The target was a histidine kinase from Pseudomonas, possibly a single domain of it.

Target sequence: MSWNPRQLSARQSLMDSRTRMIDIQECLDHLELIPCDVDATQCLARHIRWLALSADTALLASTNGFCLELYNLINTPRFDKKMNDTTLQTLKKCCNLLAWQLELTNPRTGILHMDRREEIILLSELKKSLKSTLTITTRSFKTARLLTL

Starting minibinder sequence: MKKKKKLKKALKKYKEPFKRFNKYMVQAFKNKLKEGDVDLKEYLEFGKEVLERLKERLARNGDEESRKILEKLFKKHWKKFKKEIKKLYKEAKS

The predicted pose of the binder on its target:
Amino acid sequence: MSWNPRQLSARQSLMDSRTRMIDIQECLDHLELIPCDVDATQCLARHIRWLALSADTALLASTNGFCLELYNLINTPRFDKKMNDTTLQTLKKCCNLLAWQLELTNPRTGILHMDRREEIILLSELKKSLKSTLTITTRSFKTARLLTL
Amino acid sequence: MKKKKKLKKALKKYKEPFKRFNKYMVQAFKNKLKEGDVDLKEYLEFGKEVLERLKERLARNGDEESRKILEKLFKKHWKKFKKEIKKLYKEAKS
């Protein structure tokens, strides 16, 4: 069995991405112990950014959108303060699904035969969780400012 | 008593990934069948590789007892996976 140079590069990139998921899991495990750890949230964001940039090859395009959506959601000011238990658990489910997408990606073609239903649901749940936290924070800020004036 | 409770917690943690393996790999095979002919041998080899990586990842920081549990789970789910994929393949060819 022989692989052309493009196939070998894509296989290596896929293997590197799978290894990166181990680092992501370590960040998430740390956040379960210390949820508001700024360093751990920044580390998580950097790993997901790395995956998004690595997935911009045509062969890994199947996971690119999911990685970019996750990165855009977590790479925001004060994300460490938005990290409640619901958000963390949903984020862990997202990263677990991403790990499965990488496992099931064909290393020769980059084709992924998983349907996107679970991805869509989890992203919606993550966005909803973050929106609820942001709304509460904004209300509290308005009230405190009014009272001090 | 604490040892038995810790073992139950570990077993629950390990079973879920193997259930997801079967779910996702079977779903992917069904989708692949809709797109045309599939190479049964190639897909089974692919599934075995995925399952081996799953077992190795879960065993990374486990003790000897955890490794024995993971080996049993590997054998169980590999047999189940092969049976289900072969069934789907035969149904698609009839």
């Amino acid at each position: 069995m022989s692989w052309n140079p493009r196939q070998l590069s894509a296989r290596q990139s896929l293997m590197d991405s799978r290894t990166r998921m181990i680092d992501i899991q370590e960040c998430l495990d740390h956040l379960e112990l210390i949820p508001c750890d700024v360093d751990a949230t920044q580390c998580l964001a950097r790993h997901i950014r790395w995956l998004a940039l690595s997935a911009d090859t045509a062969l890994l395009a199947s996971t690119n959108g999911f990685c970019l959506e996750l990165y855009n959601l977590i790479n925001t000011p004060r994300f460490d303060k938005k990290m409640n238990d619901t958000t963390l658990q949903t984020l862990k489910k997202c990263c677990n699904l991403l790990a499965w997408q990488l496992e099931l990606t064909n290393p020769r073609t980059g084709i992924l035969h998983m349907d996107r239903r679970e991805e869509i649901i989890l992203l919606s749940e993550l966005k909803k969780s973050l929106k609820s936290t942001l709304t509460i924070t904004t209300r509290s800020f308005k009230t405190a400012r009014l009272l001090t004036l | 008593m604490k040892k038995k409770k810790k073992l139950k917690k570990a077993l629950k943690k390990y079973k879920e990934p193997f259930k997801r393996f079967n779910k996702y790999m079977v779903q992917a095979f069904k989708n692949k069948l809709k797109e045309g002919d599939v190479d049964l041998k190639e897909y089974l080899e692919f599934g075995k590789e995925v399952l081996e990586r799953l077992k190795e990842r879960l065993a990374r920081n486990g003790d000897e007892e955890s490794r024995k549990i993971l080996e049993k789970l590997f054998k169980k789910h590999w047999k189940k996976f092969k049976k289900e994929i072969k069934k789907l393949y035969k149904e698609a060819k009839s």

All structures and binding effects described here were computed, and none was measured.

The first design carried Lys32Ala in binder helix 1, where the lysine lay against His113 in a target loop. Predicted binding was unchanged, and the starting sequence remained the baseline. Alanine still reached His113, suggesting that the long, charged side chain added little.

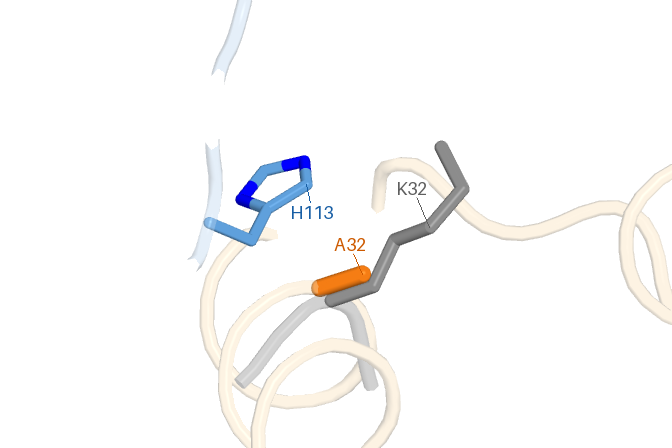
Lys32Ala beside target His113, with the old side chain in gray, the new one in orange and target residues in blue. In every panel, a dashed line is a polar contact in that particular model; the discussion ignores those that don't recur across predictions.

Phe46Met replaced a ring in binder helix 2 that rested on target Leu104. The calculation strongly disfavored it. Methionine made no stable target contact, although binder Val50 now met target Trp100. A flexible chain probably covered Leu104 less well than the broad ring.

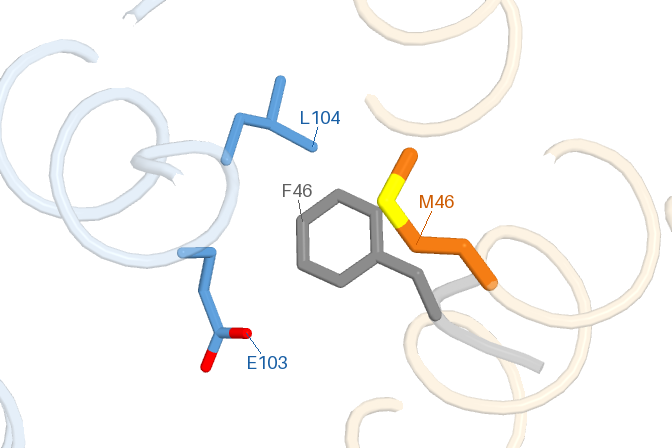
Phe46Met with target Glu103 and Leu104.

Lys23Arg altered a helix 1 residue that only grazed target Glu118. This design ranked lower. Arginine formed a salt bridge with Glu118 and binder Tyr24 gained contact with target Leu104, so the contacts did not explain the decline.

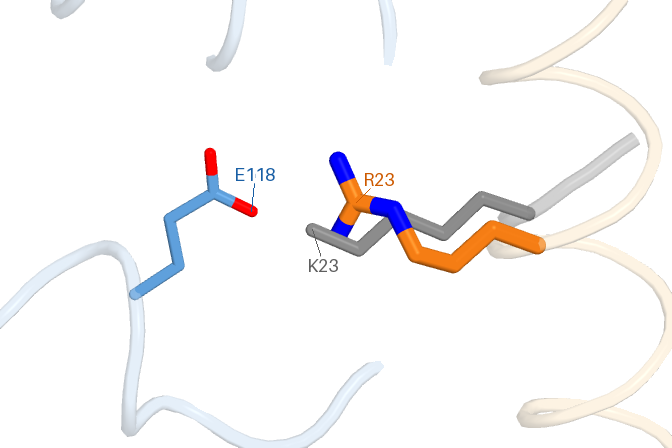
Lys23Arg with target Glu118.

In helix 2, Val50Pro changed a residue at the fringe of target Trp100 and Glu103. It was predicted to weaken binding greatly. Proline and binder Tyr24 met target Leu104, and binder Phe46 reached target Thr105 and Asn106, but binder Arg20 lost its packing on Trp100. Proline lacks a backbone amide hydrogen and may have distorted the helix.

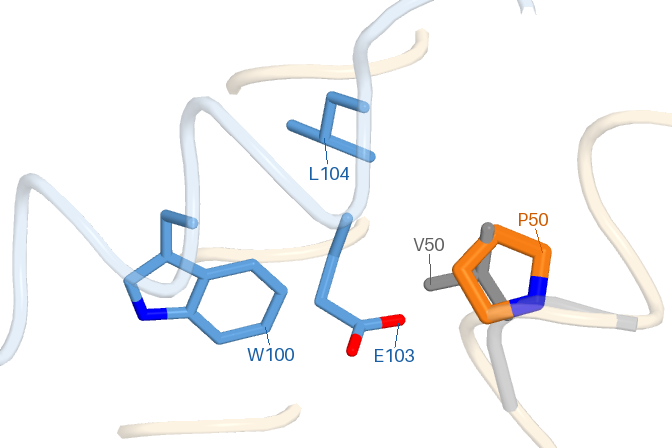
Val50Pro with target Trp100, Glu103 and Leu104.

Further along helix 2, Arg60Lys replaced a side chain that brushed target Ile22. The design ranked level with the baseline. Lysine kept the charge but held no lasting contact, implying that the touch on Ile22 mattered little.

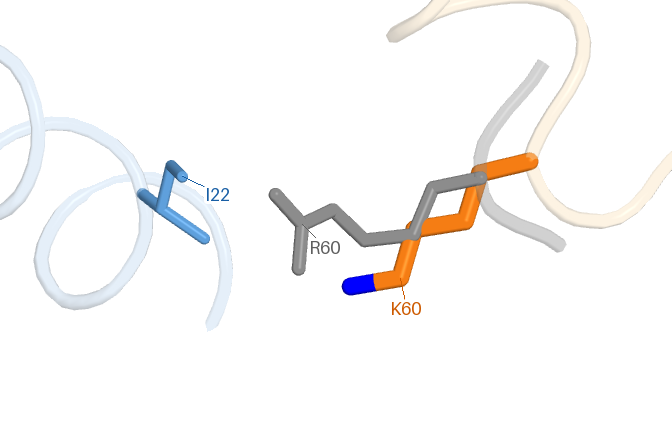
Arg60Lys with target Ile22.

Arg60Tyr exchanged the same arginine near Ile22 for an aromatic residue. Predicted binding was essentially unaffected. Tyrosine also failed to engage the target, consistent with a position outside the main interface.

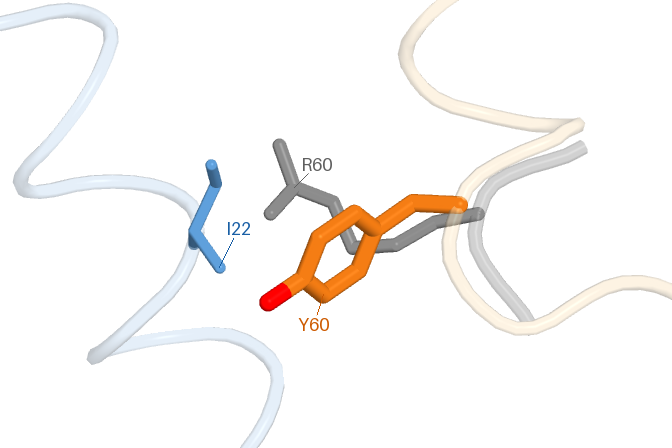
Arg60Tyr with target Ile22.

Val50Lys and Arg60Phe were combined, altering the marginal contacts with target Trp100 and Glu103 and with Ile22, respectively. The pair ranked far lower, and no reliable binding arrangement emerged. Given the earlier tolerance at position 60, a charge near the target's hydrophobic surface was the likelier cause, though neither substitution was tested alone.

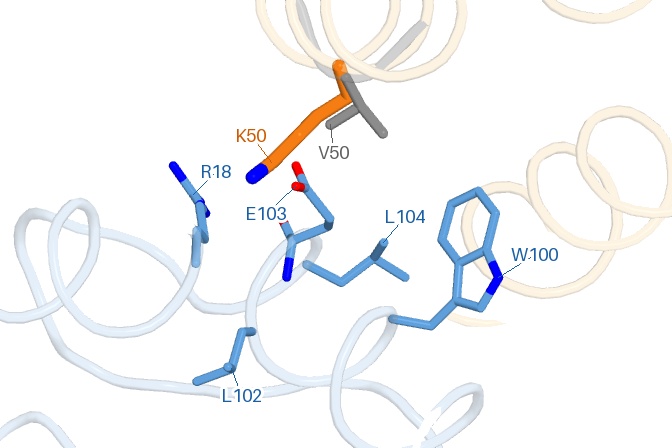
Val50Lys, overlaid on the earlier design's pose, with target Arg18, Trp100, Leu102, Glu103 and Leu104.

The next design paired Phe21Lys, at a helix 1 ring lying against target Trp100, with Val50Thr, at the edge of Trp100 and Glu103. Predicted binding was sharply reduced. The binder could not be placed with confidence. Both substitutions added polarity near Trp100 and may have disrupted nonpolar packing, but their effects could not be separated.

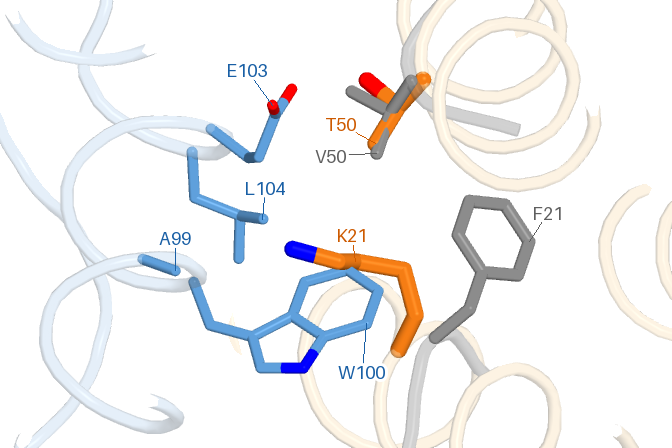
Phe21Lys and Val50Thr, overlaid on the earlier design's pose, with target Ala99, Trp100, Glu103 and Leu104.

Arg20Thr shortened a helix 1 residue that leaned on target Trp100 and formed a salt bridge with Glu118. The calculation showed no real preference, leaving the starting sequence as the baseline. Threonine preserved the Trp100 contact without the salt bridge, which therefore appeared dispensable.

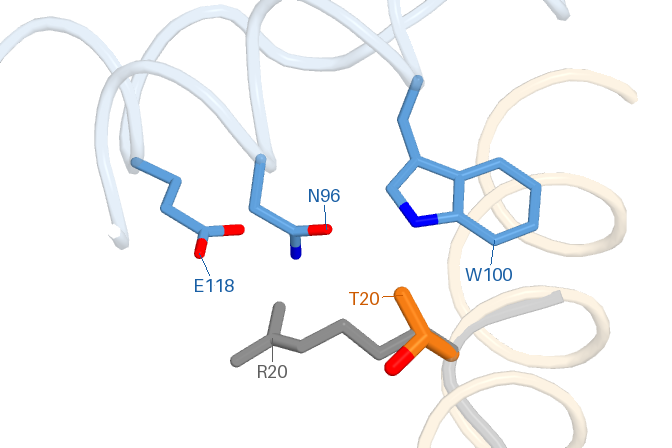
Arg20Thr with target Asn96, Trp100 and Glu118.

Ala28Val and Glu35Asp both lay in helix 1 facing target His113, which the alanine contacted and the glutamate hydrogen-bonded. The calculation favored this design, and it became the baseline. Both interactions persisted, while binder Tyr24 and Val50 gained contact with target Leu104 and binder Met25 lost it. Valine may have filled space beside the loop, or the shorter aspartate may have held its hydrogen bond with less flexibility; neither could be credited alone.

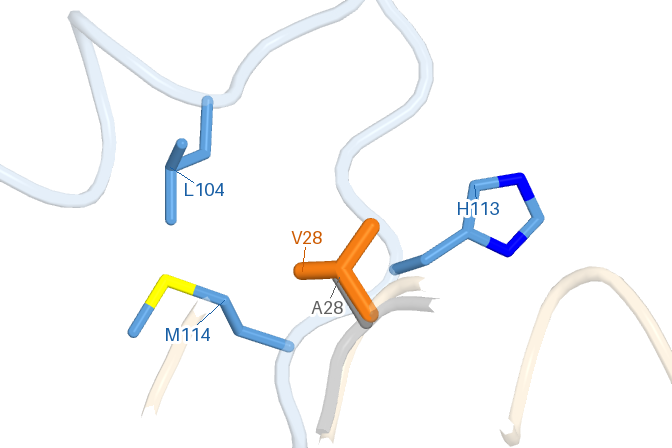
Ala28Val with target Leu104, His113 and Met114.

On this background, Phe21Ile replaced the ring against target Trp100, and Asn31Glu replaced a helix 1 amide that touched target His113 and hydrogen-bonded to its backbone. Together they were predicted to weaken binding severely. No dependable pose was obtained. Isoleucine lacks a flat aromatic face, while glutamate cannot donate a hydrogen bond and would bring negative charge near target Asp115, so either could have been responsible.

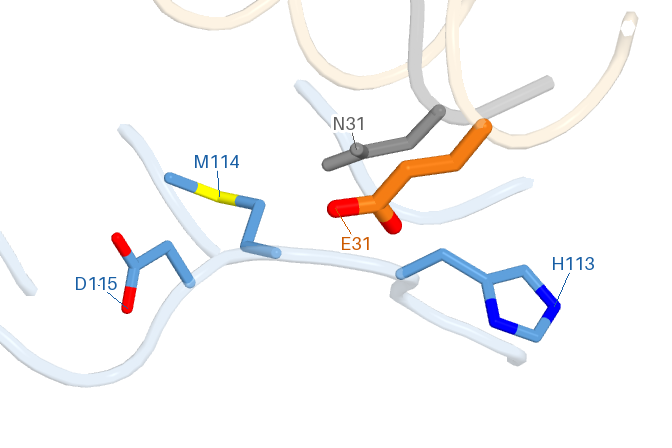
Asn31Glu with target His113, Met114 and Asp115.

Phe21Met, again at the Trp100 contact, was joined by Asp37Ile in a binder loop that skimmed target His113. This design fell far below the baseline in rank. Methionine reached both Trp100 and Leu104, and binder Arg53 gained packing on target Glu103, but isoleucine made no consistent contact. Binder Lys23 also lost the salt bridge with target Glu118 that it formed in the current baseline. Loss of the ring, a hydrophobic residue in the loop, or both may have contributed.

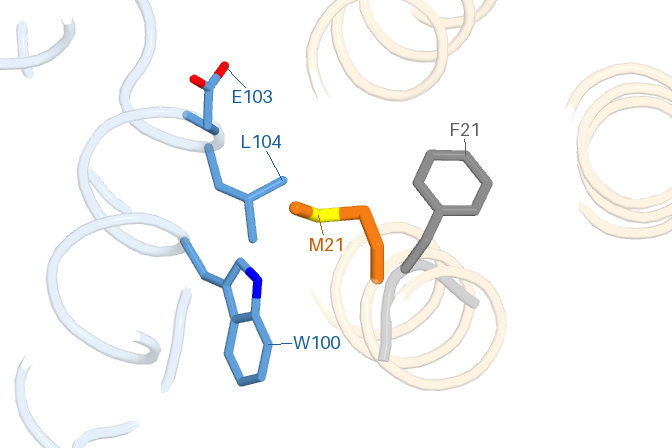
Phe21Met with target Trp100, Glu103 and Leu104.

Phe21Tyr and Lys23Arg changed the binder's partners for target Trp100 and Glu118, respectively. Predicted binding stayed about the same, and the baseline was kept. Tyrosine lay on Trp100, arginine maintained the salt bridge, and binder Arg53 gained packing on target Glu103. This was the only tolerated design altered at position 21 and the only one to keep a ring there, suggesting that aromatic packing mattered. Why Lys23Arg was accepted here but not earlier was unclear.

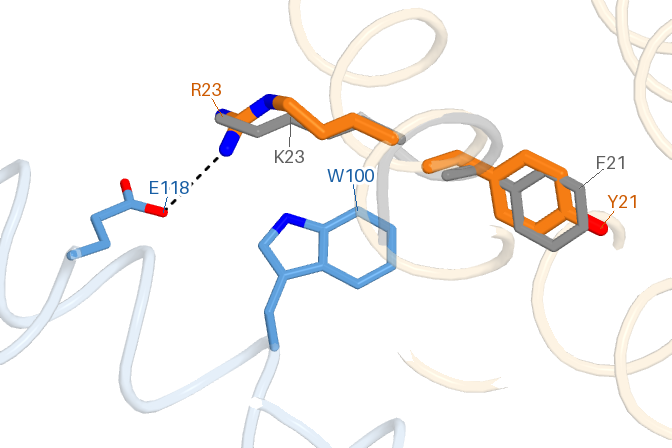
Phe21Tyr and Lys23Arg with target Trp100 and Glu118.

Phe46His placed a smaller, polar ring at the binder's contact with target Leu104. It was disfavored by the calculation. Histidine made only glancing contact with Glu103 and Leu104. Binder Met25 replaced Tyr24 and Val50 on Leu104, and Val50 shifted to target Trp100. As with methionine, the likely cause was poorer coverage of the leucine.

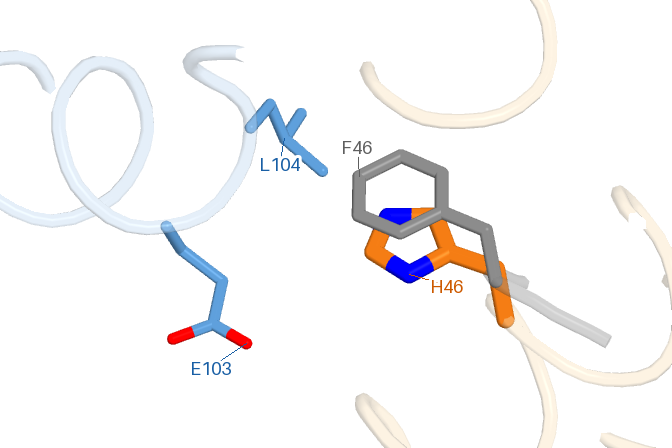
Phe46His with target Glu103 and Leu104.

Tyr24His and Gln27Glu were introduced together in helix 1. The tyrosine had spanned target Leu97, Trp100, Leu104, Met114 and Glu118, hydrogen-bonding to the last, and the glutamine had bonded to the backbone of target Asp115. Predicted binding was reduced. Histidine lost Leu97 and Glu118, and the salt bridge from binder Lys23 disappeared. Glutamate kept the backbone bond and touched Met114 but sat close to the negative Asp115. Reduced coverage and charge repulsion may each have outweighed the added packing of binder Val28 on Leu104 and Asp35 on His113.

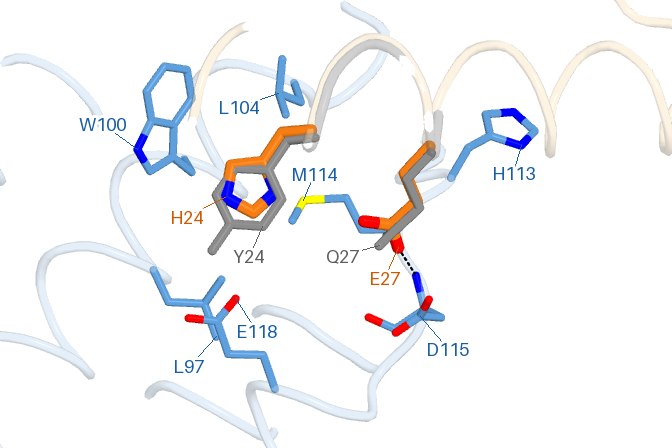
Tyr24His and Gln27Glu with target Leu97, Trp100, Leu104, His113, Met114, Asp115 and Glu118.

Arg20Glu reversed the charge of the residue that lay on target Trp100 and paired with Glu118. Predicted binding was improved, and the substitution was retained. Glutamate stayed against Trp100 and hydrogen-bonded to it and to target Asn96. Binder Asn31 gained a hydrogen bond to target Asp115, and Met25 replaced Tyr24 on target Leu104. Since threonine had also removed the salt bridge without benefit, the gain probably came from glutamate accepting new hydrogen bonds.

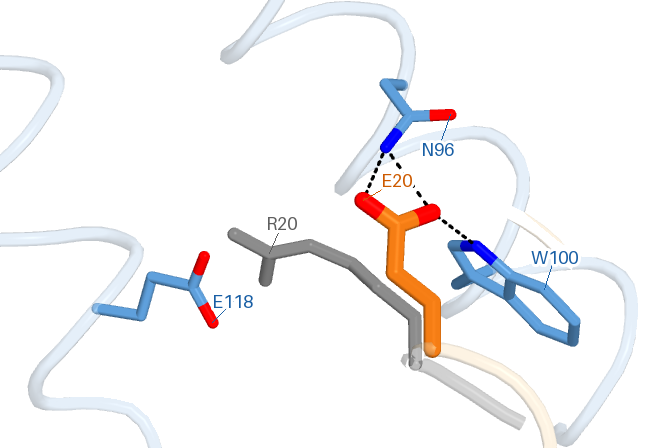
Arg20Glu with target Asn96, Trp100 and Glu118.

This design, carrying Arg20Glu, Ala28Val and Glu35Asp, was the best overall. It ranked far higher than the starting sequence, and its interface was predicted with confidence.

Final sequence: MKKKKKLKKALKKYKEPFKEFNKYMVQVFKNKLKDGDVDLKEYLEFGKEVLERLKERLARNGDEESRKILEKLFKKHWKKFKKEIKKLYKEAKS

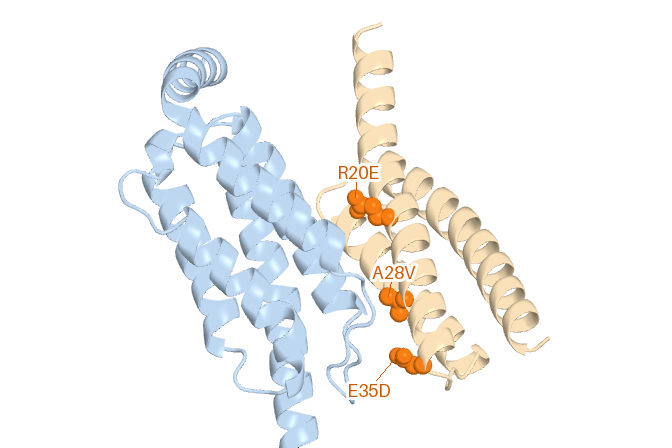
The final complex, with the target in pale blue, the binder in pale orange and side chains differing from the start as orange spheres.

Overall, the predictions favored broad nonpolar coverage of target Trp100 and Leu104. In the binder, this meant phenylalanine at position 46 and, on evidence from paired substitutions, an aromatic ring at 21 and a tyrosine at 24 able to span Leu97, Trp100 and Met114 while bonding to Glu118. Met25, Val28 and Val50 completed the packing on Leu104.

Around this core, the calculation preferred a hydrogen-bond acceptor, Glu20, facing target Asn96 and Trp100, and the combination of Val28 and Asp35 at the His113 loop. Binder Gln27 and Asn31 supplied neutral hydrogen-bonding groups to that loop, and designs making either one acidic ranked lower, though each carried a second substitution. Binder Lys23 and Arg53 paired with target Glu118 and Glu103, but an added salt bridge did not by itself raise the rank. Positions 32 and 60 tolerated the single substitutions tried. The predictions argued against replacing the aromatic residues with nonaromatic or more polar ones, and against proline, and probably polar side chains, at position 50.